The binder, an antibody Fv, covered a surface of a Lactobacillus rhodanese domain-containing protein formed mainly by the C-terminal tail and a neighbouring helix and loop. All structures and effects on binding described here were computed, and none was measured in a laboratory.

Target: MTAISIKDINRHLNGSSNCYIIDVRSPVEFATGHIPKSINFPLDELHNFKFPKHHSYLFICNNGKRAKAAYKHLKEMGYSYIFHVKENIFSWSGQLSYDF

Starting design: VH: QVQLPESGPRLVKPSETLSLTCSVSGELSPDYLVLDTWIRQHPGKGLEWIGNIFDNGRSNYSPSLKTRLTISIDTSKNQFYLRLNSATAADTAVYYCARTWRDKYLSPEGQGIKEVWGQGTTVTVSS VL: DIVMTQSPLSLPVTPGEPASISCRSSQSLQSSSGKNRLDWYLQKPGQSPQLLIYLASKRASGVPDRFSGSGSGTYFTLKISRVEAEDVGVYYCMQIYVYPSTFGQGTKVEIK

Numbering is sequential along each chain. Binder residues are marked VH or VL, and unmarked residues belong to the target. Initially, VL CDR3 ran alongside the tail from Gln95 to Tyr98, VL Arg37 paired with Asp99, and several VH side chains surrounded the terminal Phe100. The starting design served as the first lead.

## Candidate 1

In VH Asp55Asn/VL Arg37Asp, the aspartate had lacked a steady contact, whereas the arginine had formed a salt bridge with Asp99 and hydrogen-bonded to the Phe100 backbone. The predicted verdict was destabilizing for binding. VH Asn55 made no lasting contact, while VL Asp37 put a negative charge beside Asp99, suggesting repulsion.

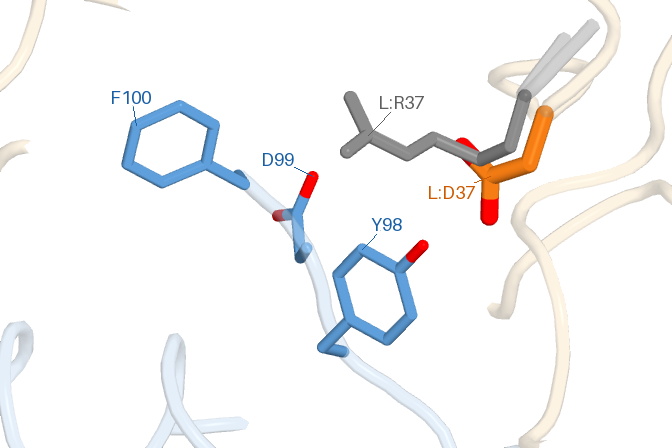
VL Arg37Asp near Tyr98, Asp99 and Phe100, with the old side chain gray, the new one orange and target residues blue. Here and below, any dashes link polar atoms that lie close in one sampled model; the discussion ignores those that don't recur across predictions.

## Candidate 2

VH Arg58Ser/VL Ser33His replaced an arginine resting on Phe90 and a serine grazing Asp99. It probably made little difference to binding, and the lead stood. VH Ser58 touched Thr32 instead, and VL His33 remained peripheral, so the Phe90 contact appeared dispensable.

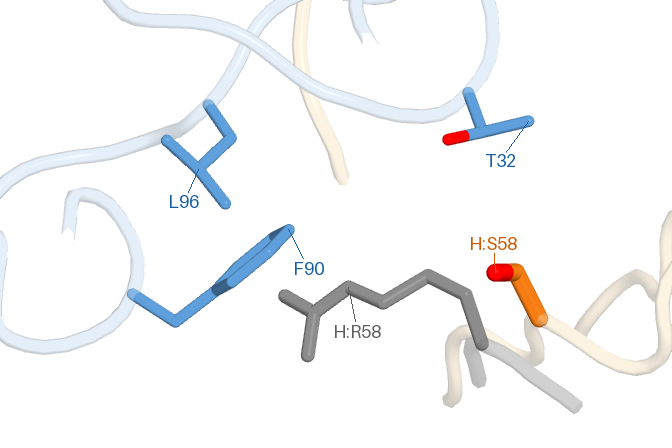
VH Arg58Ser with Thr32, Phe90 and Leu96.

## Candidate 3

VH Leu35Tyr/VL Tyr97Arg altered a leucine lying against Phe100 and a tyrosine that packed on Ser97 and hydrogen-bonded through its backbone to Ser97 and Tyr98. Modelled binding worsened greatly. No reliable arrangement emerged, leaving crowding near Phe100 and disturbance of VL CDR3 as conjectures.

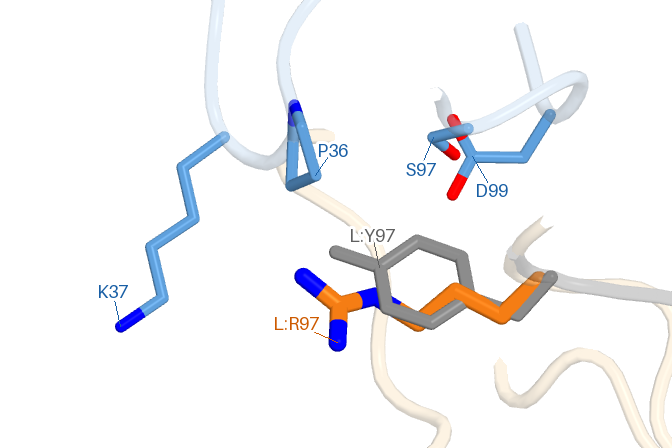
VL Tyr97Arg with Pro36, Lys37, Ser97 and Asp99.

## Candidate 4

VH Leu106Ala/VL Arg37Leu removed a leucine touching Pro27 and the arginine paired with Asp99. The variant was judged roughly neutral for predicted binding and was not retained. VH Ala106 lost contact and VL Leu37 only brushed the tail, but VL Lys35 reached Asp99 and VH Ile113 reached Phe100. Candidate 1 had therefore probably suffered more from added negative charge than from losing the salt bridge.

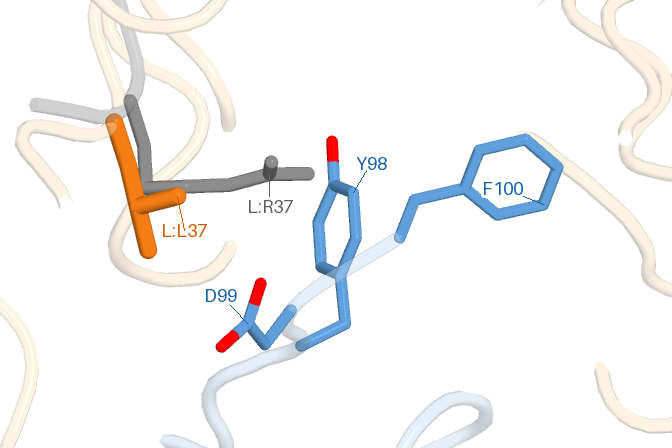
VL Arg37Leu with Tyr98, Asp99 and Phe100.

## Candidate 5

This candidate combined VH Leu33Trp/VL Tyr97Leu/VL Tyr99Ser. The leucine had touched Val28 and Phe100, and both tyrosines had bonded to the tail through their backbones. VL Tyr97 had also packed on Ser97, while VL Tyr99 had covered Leu96 and Tyr98 and bonded to the Thr32 backbone. The combination probably impaired binding. VH Trp33 kept the leucine's partners and the backbone bonds to the tail survived, but both tyrosines' side-chain contacts vanished, a plausible source of the decline.

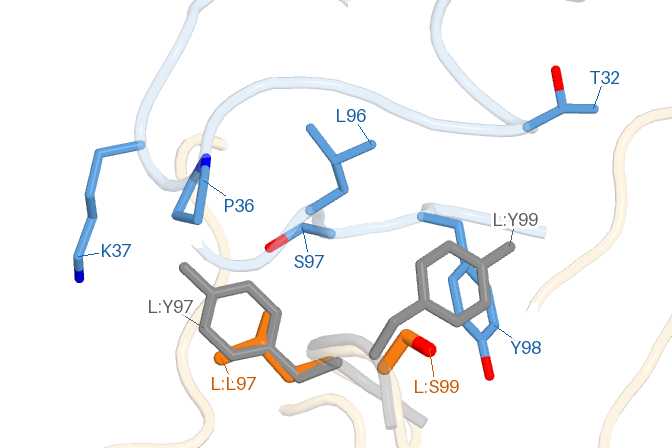
VL Tyr99Ser and VL Tyr97Leu with Thr32, Pro36, Lys37, Leu96, Ser97 and Tyr98.

## Candidate 6

VL Tyr97Arg/VL Tyr99Leu exchanged the same two tyrosines lining the tail. Computed binding deteriorated sharply, and the complex could not be placed with confidence. Sharing this result with candidate 3 cast suspicion on VL Arg97, perhaps because of nearby Lys37, although it was never tested alone.

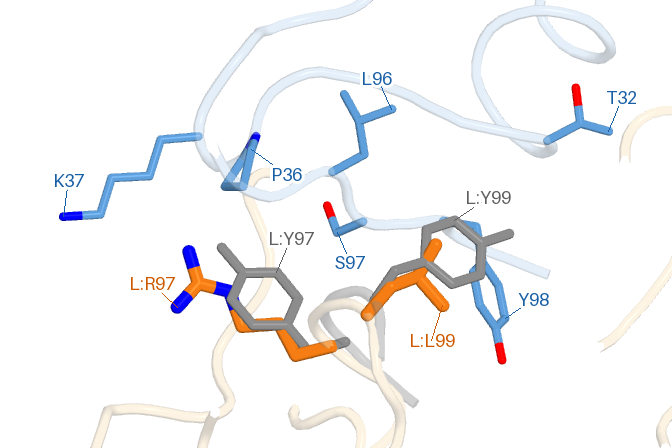
VL Tyr99Leu and VL Tyr97Arg with Thr32, Pro36, Lys37, Leu96, Ser97 and Tyr98.

## Candidate 7

VH Gly110Arg/VL Ile96Thr changed a glycine without a steady partner and an isoleucine packed against Tyr98. The predicted effect was stabilizing, and this became the current lead. VL Thr96 still touched Tyr98, and VH Arg110 made no regular contact. Elsewhere, VH Lys104 met Val28, VH Pro108 met Phe100 and VL Lys35 paired with Asp99, although the hydrogen bonds from VL CDR3 to Thr32 and Tyr98 backbones lapsed. The benefit may have been indirect, through loop repositioning.

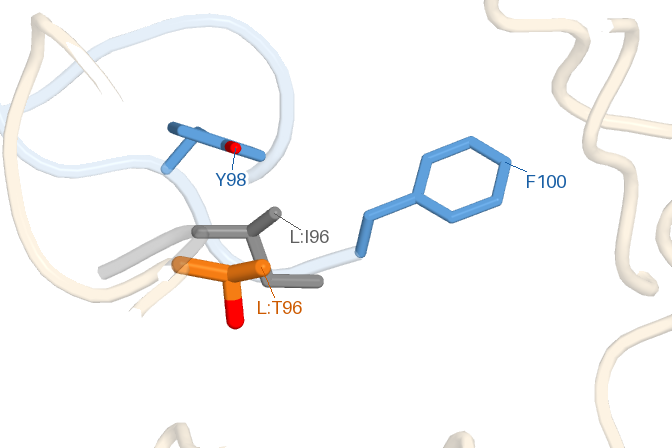
VL Ile96Thr with Tyr98 and Phe100.

## Candidate 8

VH Arg102Thr/VL Tyr99Leu replaced an arginine that bonded to the Asp99 backbone and packed on Phe100, and the tyrosine covering Leu96 and Tyr98. It was expected to weaken binding. VL Leu99 preserved the tyrosine's contacts, but VH Thr102 kept only the packing, and the three contacts gained in candidate 7 disappeared. Loss of the arginine's reach or the ring's flat face could have been responsible.

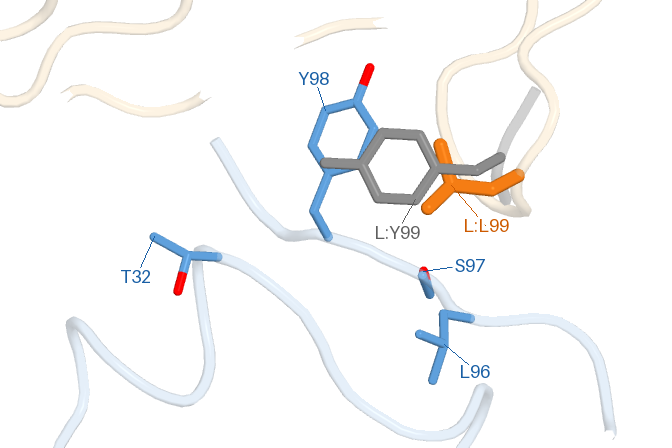
VL Tyr99Leu with Thr32, Leu96, Ser97 and Tyr98.

## Candidate 9

In VH Phe54Ile/VL Ser101Glu, the phenylalanine had spanned Thr32, Tyr98 and Phe100, and the serine had hydrogen-bonded to Tyr98. Predicted binding fell steeply. Without a dependable model the cause stayed uncertain, though removing a ring and introducing a charge beside Tyr98 could both have been costly.

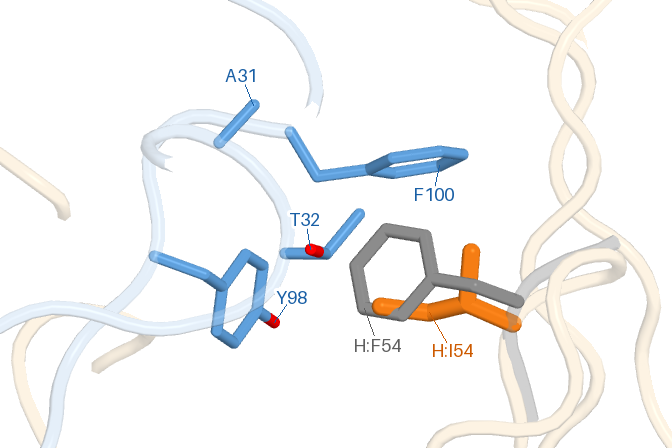
VH Phe54Ile with Ala31, Thr32, Tyr98 and Phe100.

## Candidate 10

VH Thr100Ala/VL Ser101Asn involved a threonine against Phe100 and the serine bonded to Tyr98. The pair proved stabilizing in the calculations and was carried forward as the current lead. VH Ala100 still touched Phe100, while VL Asn101 both bonded to and packed against Tyr98. VH Leu35 also reached Tyr98 and VH Asn56 bonded to Thr32, though VL Lys35 lost its salt bridge. The longer, neutral amide may have fitted Tyr98 more closely, but its contribution was not isolated.

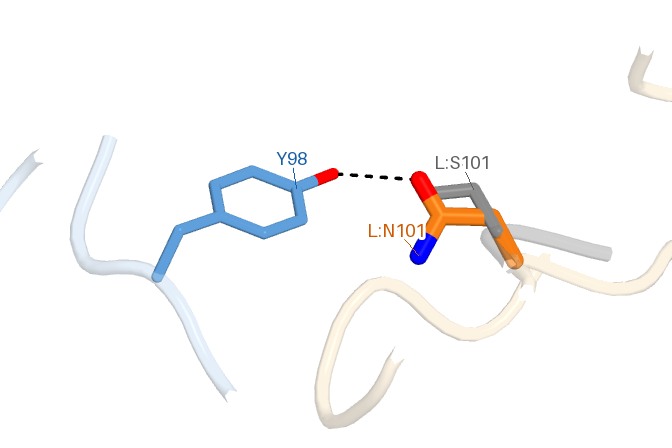
VL Ser101Asn with Tyr98.

## Candidate 11

VH Ala100Met/VL Tyr97Ile altered the alanine beside Phe100 and the tyrosine whose backbone bonded to Ser97. It probably impaired binding severely. No trustworthy structure resulted; methionine may have overfilled the space around Phe100, or the branched isoleucine may have distorted VL CDR3.

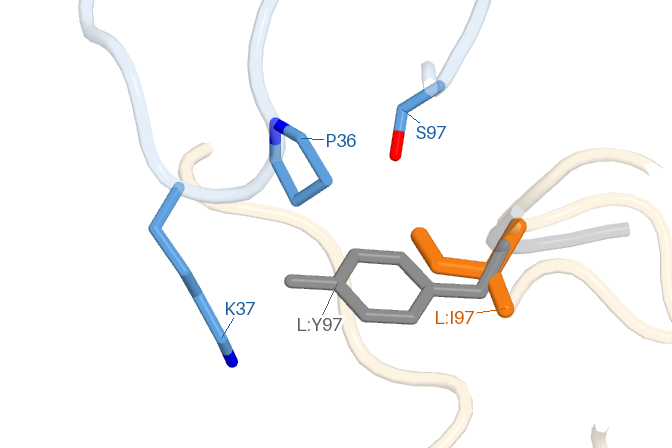
VL Tyr97Ile with Pro36, Lys37 and Ser97.

## Candidate 12

VH Phe54Thr/VL Tyr99Ile replaced the ring spanning Thr32, Tyr98 and Phe100 and the ring over Leu96 and Tyr98. Modelled binding worsened. VH Thr54 no longer reached Tyr98, VL Ile99 no longer packed on Leu96, and VH Asn56 lost its bond to Thr32. The smaller, branched side chains apparently covered the tail less well.

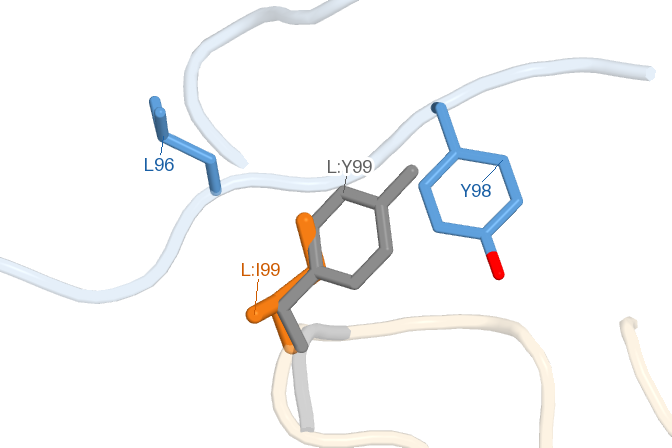
VL Tyr99Ile with Leu96 and Tyr98.

## Candidate 13

VH Phe54Trp/VL Tyr97Gly changed that same phenylalanine and the tyrosine bonded to Ser97. The computed verdict was strongly destabilizing. VH Trp54 kept the old contacts and added Ala31, but VH Asn56 and VH Arg58 left Thr32, and VH Leu35 left Tyr98. VL Gly97 bonded to Tyr98 instead of Ser97. The larger ring may have displaced its neighbours, or glycine may have loosened the loop.

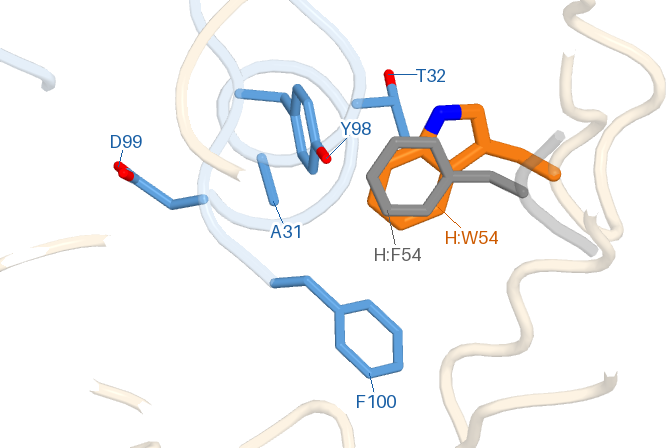
VH Phe54Trp with Ala31, Thr32, Tyr98, Asp99 and Phe100.

## Candidate 14

VH Arg102Phe/VH Ile113Trp replaced two residues packed on Phe100, the arginine also bonding to the Asp99 backbone. The pair was expected to weaken binding greatly. The binder's position became uncertain, possibly because two bulky rings crowded Phe100 while a hydrogen-bond donor was lost.

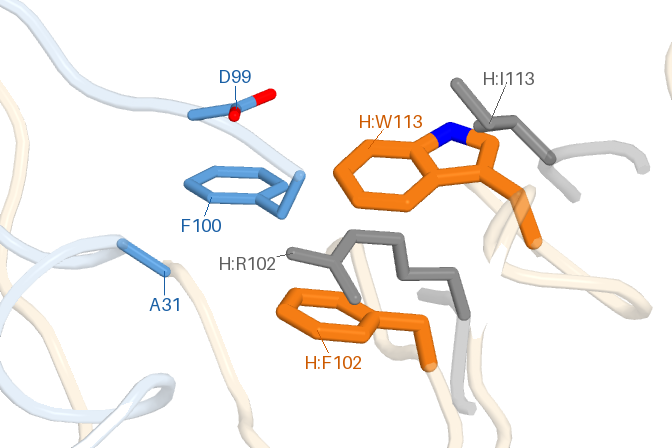
VH Arg102Phe and VH Ile113Trp with Ala31, Asp99 and Phe100.

## Candidate 15

In VH Glu115Gln/VL Lys35Arg/VL Tyr99Phe, the glutamate and lysine had lacked steady contacts, while the tyrosine had covered Leu96 and Tyr98. Predicted binding improved, making this the current lead. VL Arg35 formed a salt bridge with Asp99, and VH Gln115 had no steady partner. VL Phe99 kept the backbone bonds and Tyr98 packing, while VL Val98 took over packing on Leu96. Better charge complementarity was a plausible explanation, and the tyrosine hydroxyl seemed unnecessary.

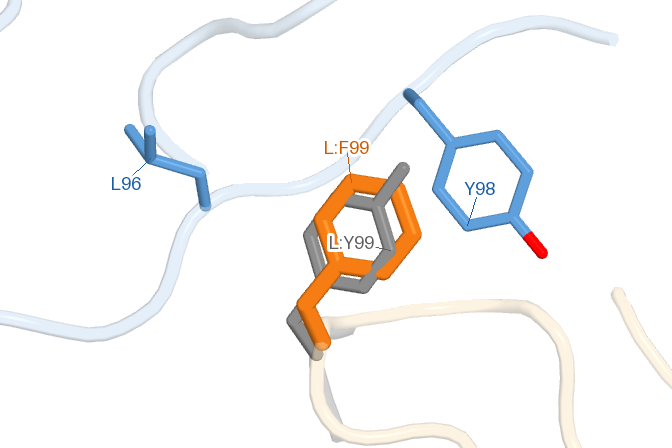
VL Tyr99Phe with Leu96 and Tyr98.

## Candidate 16

VH Gln111Tyr/VH Gly112Ile changed two residues without persistent target contacts. It probably left binding much the same, and the lead was kept. VH Ile112 found no steady partner, and VH Tyr111 reached Phe100 as VH Pro108 withdrew, apparently trading one contact for another.

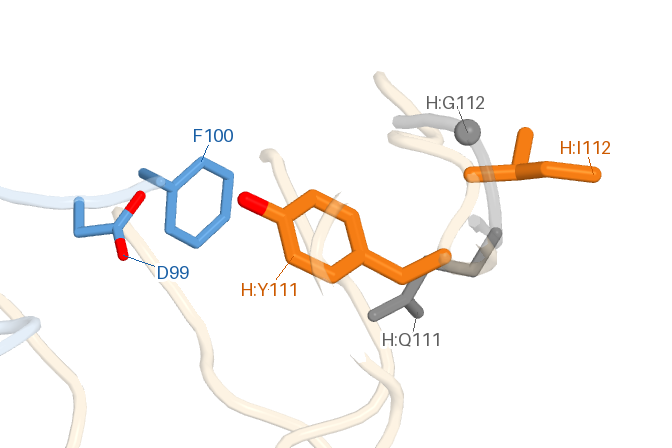
VH Gln111Tyr and VH Gly112Ile with Asp99 and Phe100.

## The resulting design

Candidate 15 was the best overall, with a confidently modelled interface and far better predicted binding than the start. It carried VH Thr100Ala/Gly110Arg/Glu115Gln and VL Lys35Arg/Ile96Thr/Tyr99Phe/Ser101Asn.

Final design: VH: QVQLPESGPRLVKPSETLSLTCSVSGELSPDYLVLDTWIRQHPGKGLEWIGNIFDNGRSNYSPSLKTRLTISIDTSKNQFYLRLNSATAADTAVYYCARAWRDKYLSPERQGIKQVWGQGTTVTVSS VL: DIVMTQSPLSLPVTPGEPASISCRSSQSLQSSSGRNRLDWYLQKPGQSPQLLIYLASKRASGVPDRFSGSGSGTYFTLKISRVEAEDVGVYYCMQTYVFPNTFGQGTKVEIK

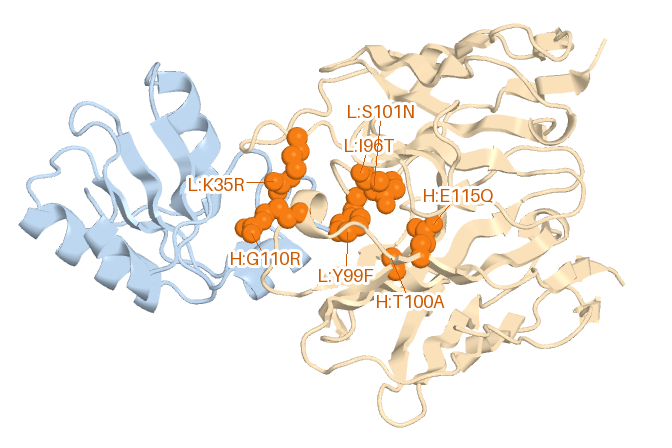
The whole final complex, with the target pale blue, the binder pale orange and side chains differing from the start as orange spheres.

The predictions favored a binder that held the tail from Gln95 to Phe100, with the backbone of VL residues 96, 97 and 99 supplying hydrogen bonds. Tyr98 was best served by phenylalanine at VH 54, an aromatic ring at VL 99 and neutral, polar asparagine at VL 101. Phe100 suited a hydrophobic enclosure of moderate bulk, including VH Leu33, Leu35 and Ile113, with a small residue at VH 100. Around Asp99, the preferred design placed arginines at VL 35, VL 37 and VH 102.

The predictions discouraged acidic residues at VL 37 and VL 101, larger side chains crowding Phe100, and replacement of VH Phe54 or VL Tyr97. Because replacements were always tested in combination, these preferences remained inferences about individual positions.